Designing a minibinder against Cro

Our target is the bacterial protein Cro: MLFFMKTETVLLSDLVAQEGQIKAADKIGCHQTAISAAIKKGREIYLEVRNGSVVSGFEVKPALNLPFHKNKKA

We start from this binder of 73 residues: PNYEITYTGPPMRSAREVREEVRQILRVLGVNPDNIEMRLEVYRDEDSGERMVRAIVLDLDSGNIYTIIFRLQ

Every structure and outcome here is a computed prediction, with no laboratory measurement behind it.

1. The predicted affinity conferred by the binder swaps p.Ile5Val/p.Tyr7Phe exceeds that of the starting design. Both sit in the binder's first strand. The smaller Val5 still rests against Cro's Phe58 and Val60, while Phe7 settles onto Cro's Ser56, which tyrosine only grazed. Trimming these side chains may improve the fit, though we cannot credit either alone. We carry both forward.

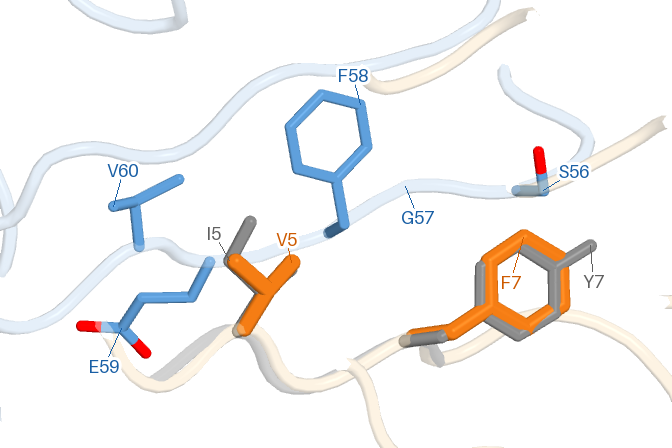
Here p.Ile5Val/p.Tyr7Phe lies beside Cro's Ser56 to Val60, with the old binder laid onto the new pose, old side chains gray, new ones orange and target residues blue. Throughout, dashed lines are the polar contacts of just the one model drawn; the discussion ignores those that don't recur across predictions.

2. Should the binder carry p.Pro1Asp/p.Thr6Trp, its affinity is predicted to fall below that of the best design so far. Binder position 1 makes no lasting contact either way. Trp6 keeps the backbone hydrogen bond to Cro's Glu59 and leans on Cro's Lys61, and the binder's Glu4 now touches Cro's Ala63. These added contacts do not explain the loss; perhaps threonine suits a strand better.

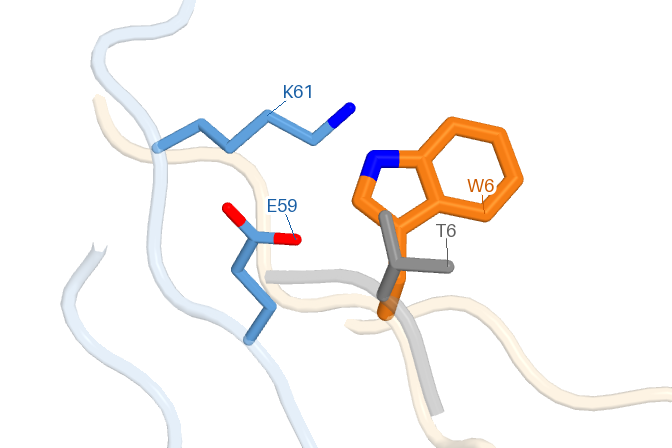
We see p.Thr6Trp with Cro's Glu59 and Lys61.

3. For p.Glu4Phe/p.Gly9Gln, the prediction against Cro is strongly unfavorable. Beforehand, the binder's Glu4 pairs with the backbone of Cro's Lys61, and its loop residue Gly9 brushes Cro's Ser56 and Gly57. Afterward, the binder cannot be placed reliably, so we have no new contacts to compare. Losing either the charge or glycine's flexibility might matter.

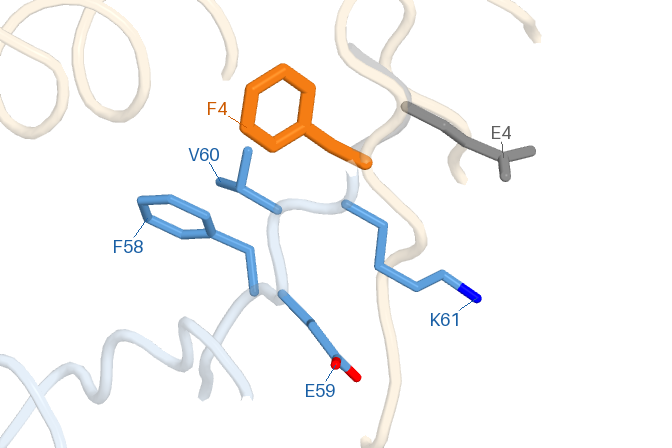
The p.Glu4Phe swap appears near Cro's Phe58 to Lys61, with the variant laid onto the earlier pose.

4. Following p.Asn2Thr/p.Thr8Ser, modelled affinity stays about level with the best design so far. These binder strand positions keep their backbone hydrogen bonds to Cro's Ala63 and Gly57, respectively. Thr2 adds packing against that alanine, while Ser8 loses threonine's additional hydrogen bond to that glycine. The changes may be minor, or they may cancel. We keep neither.

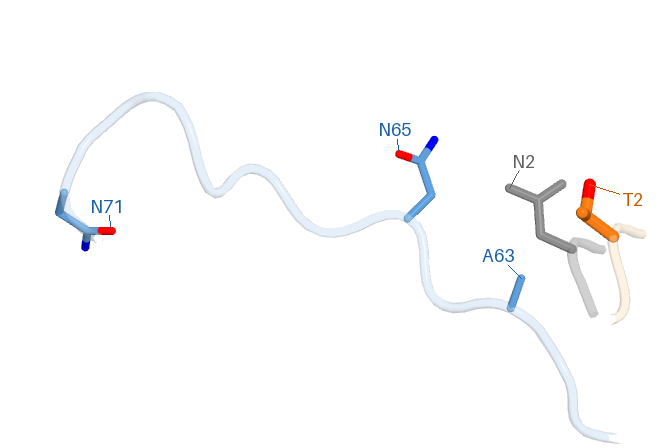
This is p.Asn2Thr among Cro's Ala63, Asn65 and Asn71.

5. The computed affinity conferred by p.Pro1Gln/p.Asn2Arg/p.Tyr3Arg/p.Val5Ile trails that of the best design so far. Binder position 1 stays free, and positions 2, 3 and 5 keep their partners, but the binder's Phe7 loses its packing against Cro's Ser56. Arginine may cover Cro's Val60 less well than the Tyr3 ring does, or isoleucine may shift the strand. This variant cannot separate those possibilities.

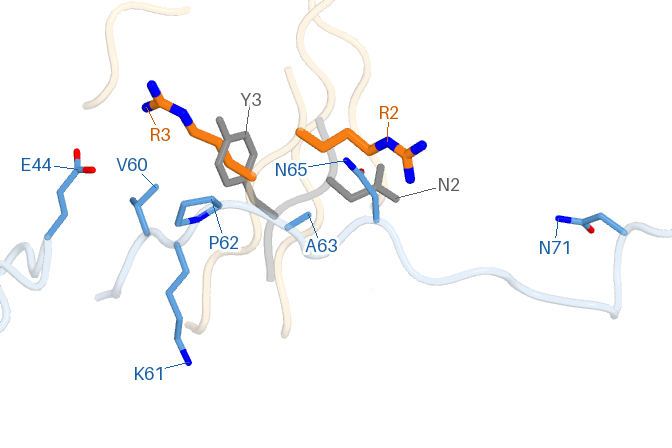
The swaps p.Tyr3Arg/p.Asn2Arg are shown with Cro residues including Glu44 and Val60 to Ala63.

6. Should the binder carry p.Tyr3Glu/p.Ile25Trp, we expect its affinity to fall sharply. In the best design so far, Tyr3 covers Cro's Val60, and Ile25, on the first helix, meets Cro's Phe58. The variant yields no trustworthy arrangement of the complex. A charge beside a nonpolar patch, or a bulky ring in a tight space, could each be responsible.

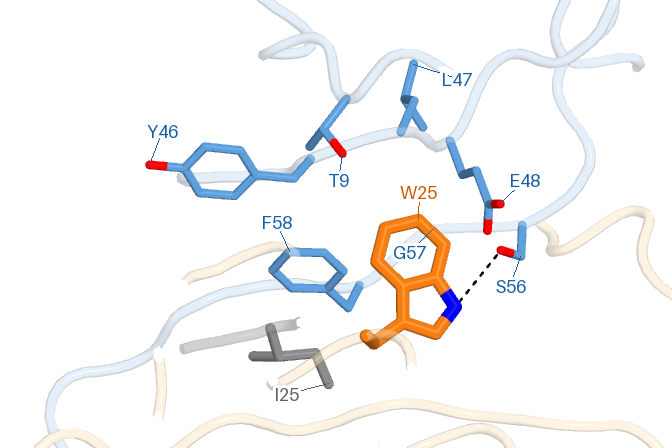
Around p.Ile25Trp we see Cro residues including Thr9, Tyr46 and Phe58.

7. The pairing of p.Asn2Trp/p.Leu29Tyr with Cro is predicted to be unfavorable. The binder's helix residue Leu29 lies against Cro's Tyr46, Phe58 and Val60, and tyrosine gives up the phenylalanine contact. The binder's Thr8 also loses its extra hydrogen bond to Cro's Gly57. Binder residues Trp2 and Glu4 gain packing on Cro's Ala63, and Tyr3 on Cro's Lys61, but this apparently does not compensate.

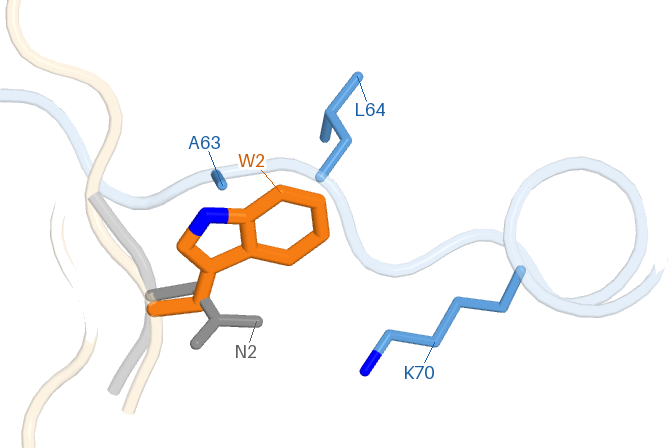
With the old binder laid onto the new pose, p.Asn2Trp appears beside Cro's Ala63, Leu64 and Lys70.

8. Predicted affinity following p.Thr8Ala/p.Asn64Trp, with the best design so far as reference, is roughly maintained. The binder's Ala8 keeps the backbone pairing with Cro's Gly57 but has no hydroxyl for the extra bond, which suggests that bond is dispensable. Binder position 64, in the fourth strand, has no stable contact before or after. Neither swap goes forward.

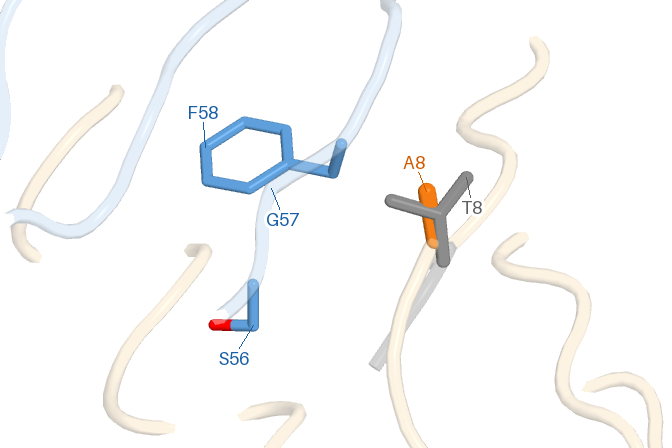
Here is p.Thr8Ala next to Cro's Ser56, Gly57 and Phe58.

9. The modelled affinity conferred by p.Thr8Ser/p.Glu21Lys exceeds that of the best design so far. The binder's Ser8 again retains only the backbone pairing with Cro's Gly57. On the binder's helix, Glu21 holds a negative charge near Cro's Glu48, and lysine turns that repulsion into a salt bridge. This is a plausible explanation, since serine brings no gain in variant 4, but lysine is not tested alone. We carry the pair forward.

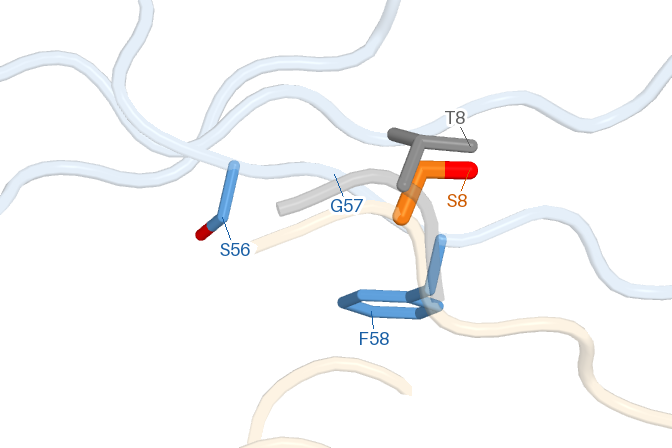
Cro's Ser56, Gly57 and Phe58 are drawn beside p.Thr8Ser.

10. Should the binder carry p.Pro1Ser/p.Val18Ala/p.Glu20Arg/p.Val22Ala, its affinity is predicted to rise above that of the best design so far. Position 1 is at the binder's tip and the others are in its first helix. None touches Cro consistently before or after, so contacts do not explain the gain. The helix may benefit from alanine or from the altered charge. All four swaps stay.

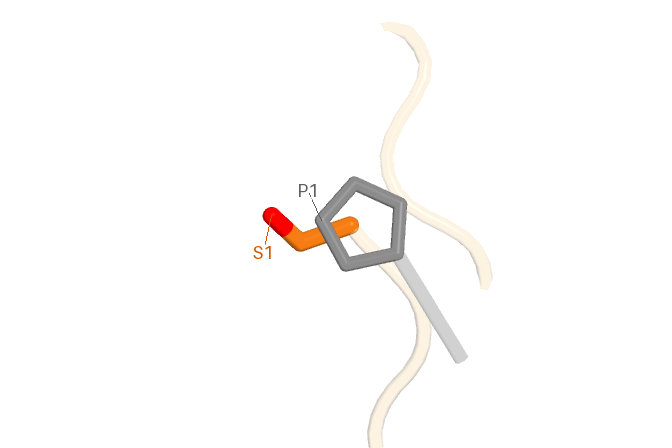
This view shows p.Pro1Ser, with no Cro residue near enough to draw.

11. For p.Phe7Met/p.Leu29Ile, the computed effect on binding Cro is unfavorable. Binder position 7 trades Cro's Ser56 for Cro's Phe58. The binder's Ile29 keeps Cro's Tyr46 and Phe58 but no longer reaches Cro's Val60. Both replacements are hydrophobic, so shape seems to matter at one or both sites.

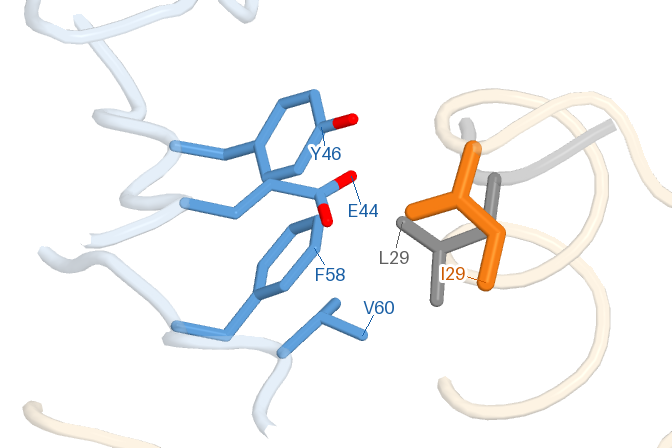
We see p.Leu29Ile with Cro's Glu44, Tyr46, Phe58 and Val60.

12. Following p.Glu4Leu/p.Leu29Ser, expected affinity decreases relative to the best design so far. The binder's Leu4 preserves the backbone bond to Cro's Lys61. Its small, polar Ser29, however, hardly reaches Cro's Tyr46, Phe58 and Val60, all of which leucine covers. Uncovering that patch is a likely cost, although the swaps come together.

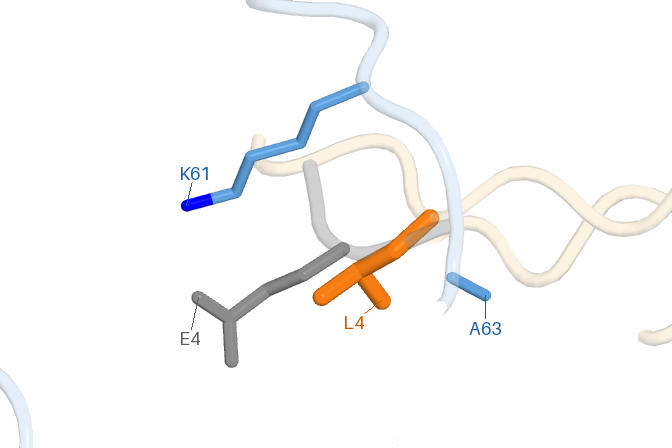
Here p.Glu4Leu sits beside Cro's Lys61 and Ala63.

13. The predicted affinity conferred by p.Glu4Leu/p.Ser8His about equals that of the best design so far. The backbone bonds to Cro's Lys61 and Gly57 both persist, as we might expect of bonds that use no side-chain atoms. Leu4 appears tolerated here, which strengthens our suspicion of Ser29 in the previous variant. We keep neither swap.

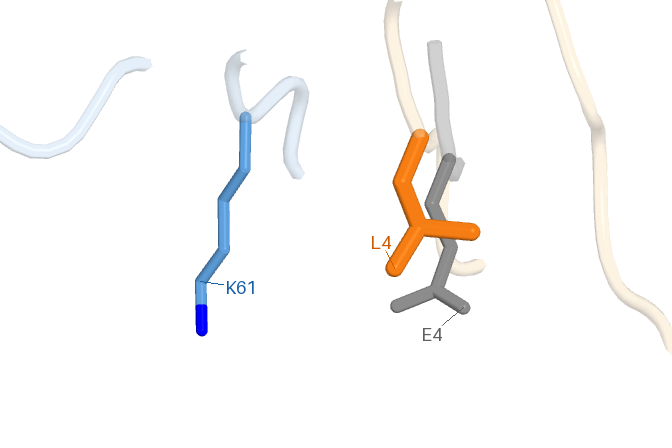
The p.Glu4Leu swap is drawn with Cro's Lys61.

14. Should the binder carry p.Phe7Arg/p.Ile25Lys, its computed affinity will drop steeply. The original side chains rest on Cro's Ser56 and Phe58, respectively, and with the replacements the binder's position becomes uncertain. We can infer that burying charges here is costly, even with Cro's acidic Glu48 nearby, but we cannot apportion the loss.

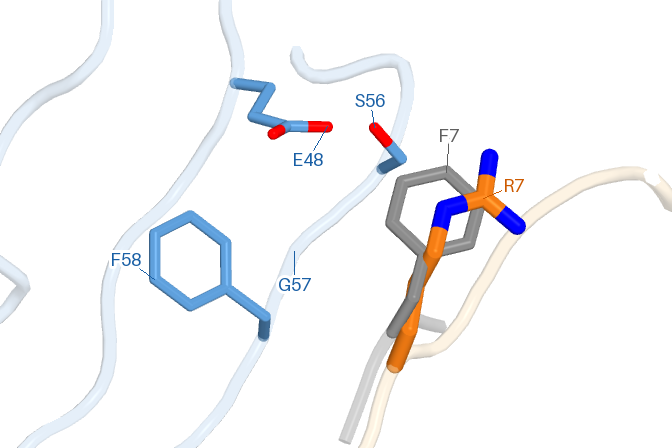
This is p.Phe7Arg near Cro's Glu48 and Ser56 to Phe58.

15. With p.Phe7His/p.Ile25Leu, the prediction against Cro is unfavorable. The binder's Leu25 still meets Cro's Phe58. Its His7 only skims Cro's Glu48 and Ser56 to Phe58, giving up phenylalanine's packing on the serine. The smaller, more polar ring may fill the site poorly, though leucine's different branching could contribute.

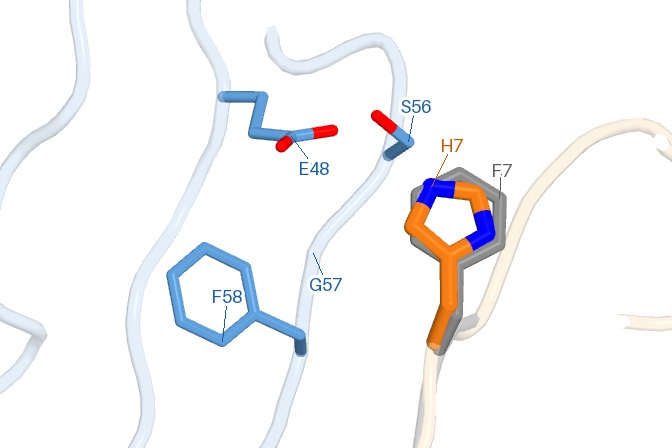
Cro's Glu48 and Ser56 to Phe58 accompany p.Phe7His.

16. Modelled affinity following p.Thr6Val/p.Phe7Pro, with the best design so far as reference, decreases greatly. The binder's Val6 retains the backbone bond to Cro's Glu59, while Pro7 leaves Cro's Ser56 and makes only glancing contact with Cro's Gly57 and Phe58. Proline removes the aromatic ring and may distort the pairing strand, although valine's share is unknown.

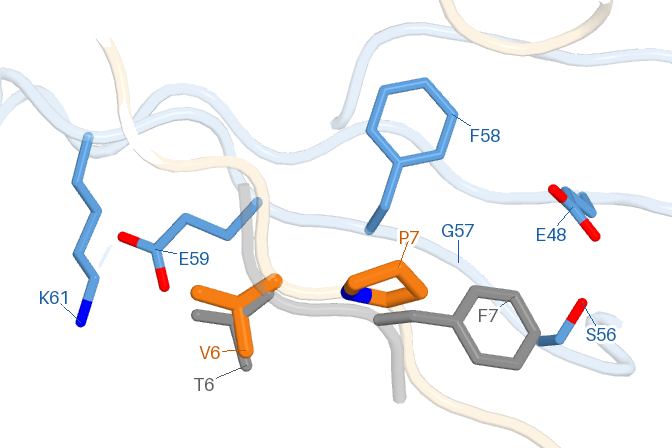
We see p.Thr6Val/p.Phe7Pro with Cro's Glu48, Ser56 to Glu59, and Lys61.

The best design overall is variant 10, which carries p.Pro1Ser/p.Ile5Val/p.Tyr7Phe/p.Thr8Ser/p.Val18Ala/p.Glu20Arg/p.Glu21Lys/p.Val22Ala. Its interface is modelled with confidence, and it is predicted to bind far better than the start. Here is its sequence: SNYEVTFSGPPMRSAREARRKARQILRVLGVNPDNIEMRLEVYRDEDSGERMVRAIVLDLDSGNIYTIIFRLQ

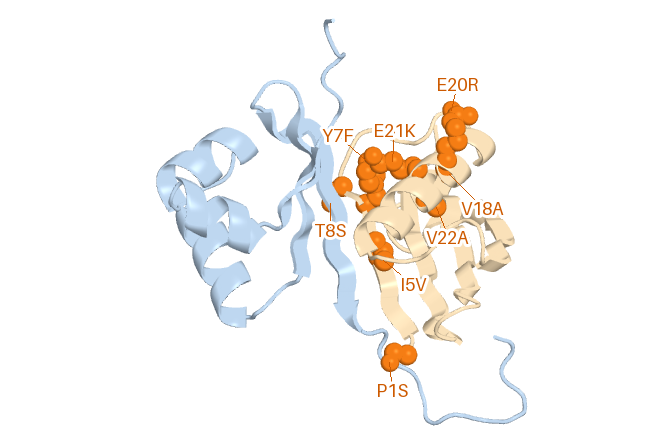
The whole final complex shows Cro in pale blue and the binder in pale orange, with side chains that differ from the start as orange spheres.

So what does Cro want from a binder? The predictions favor a strand whose positions 2, 4, 6 and 8 pair, backbone to backbone, with Cro's Ala63, Lys61, Glu59 and Gly57. Binder position 8 accepts varied side chains. In between, they favor aromatic or nonpolar residues: the binder's Tyr3 on Cro's Val60, a compact Val5 on Cro's Phe58 and Val60, and Phe7 on Cro's Ser56.

From the binder's helix, they favor aliphatic Ile25, Val28 and Leu29 over the patch around Cro's Tyr46 and Phe58, with leucine also reaching Cro's Val60. A positive residue at binder position 21, facing Cro's Glu48, probably helps.

Because the swaps come in groups, the cautions are inferences. The predictions argue against charges at binder positions 3, 7 and 25, great bulk at 25, proline within the pairing strand, and replacements for Leu29 that cover less of its patch. They also disfavor changing the binder's Glu4 and Gly9 together to phenylalanine and glutamine, and they show that extra contacts from large side chains do not guarantee a better design.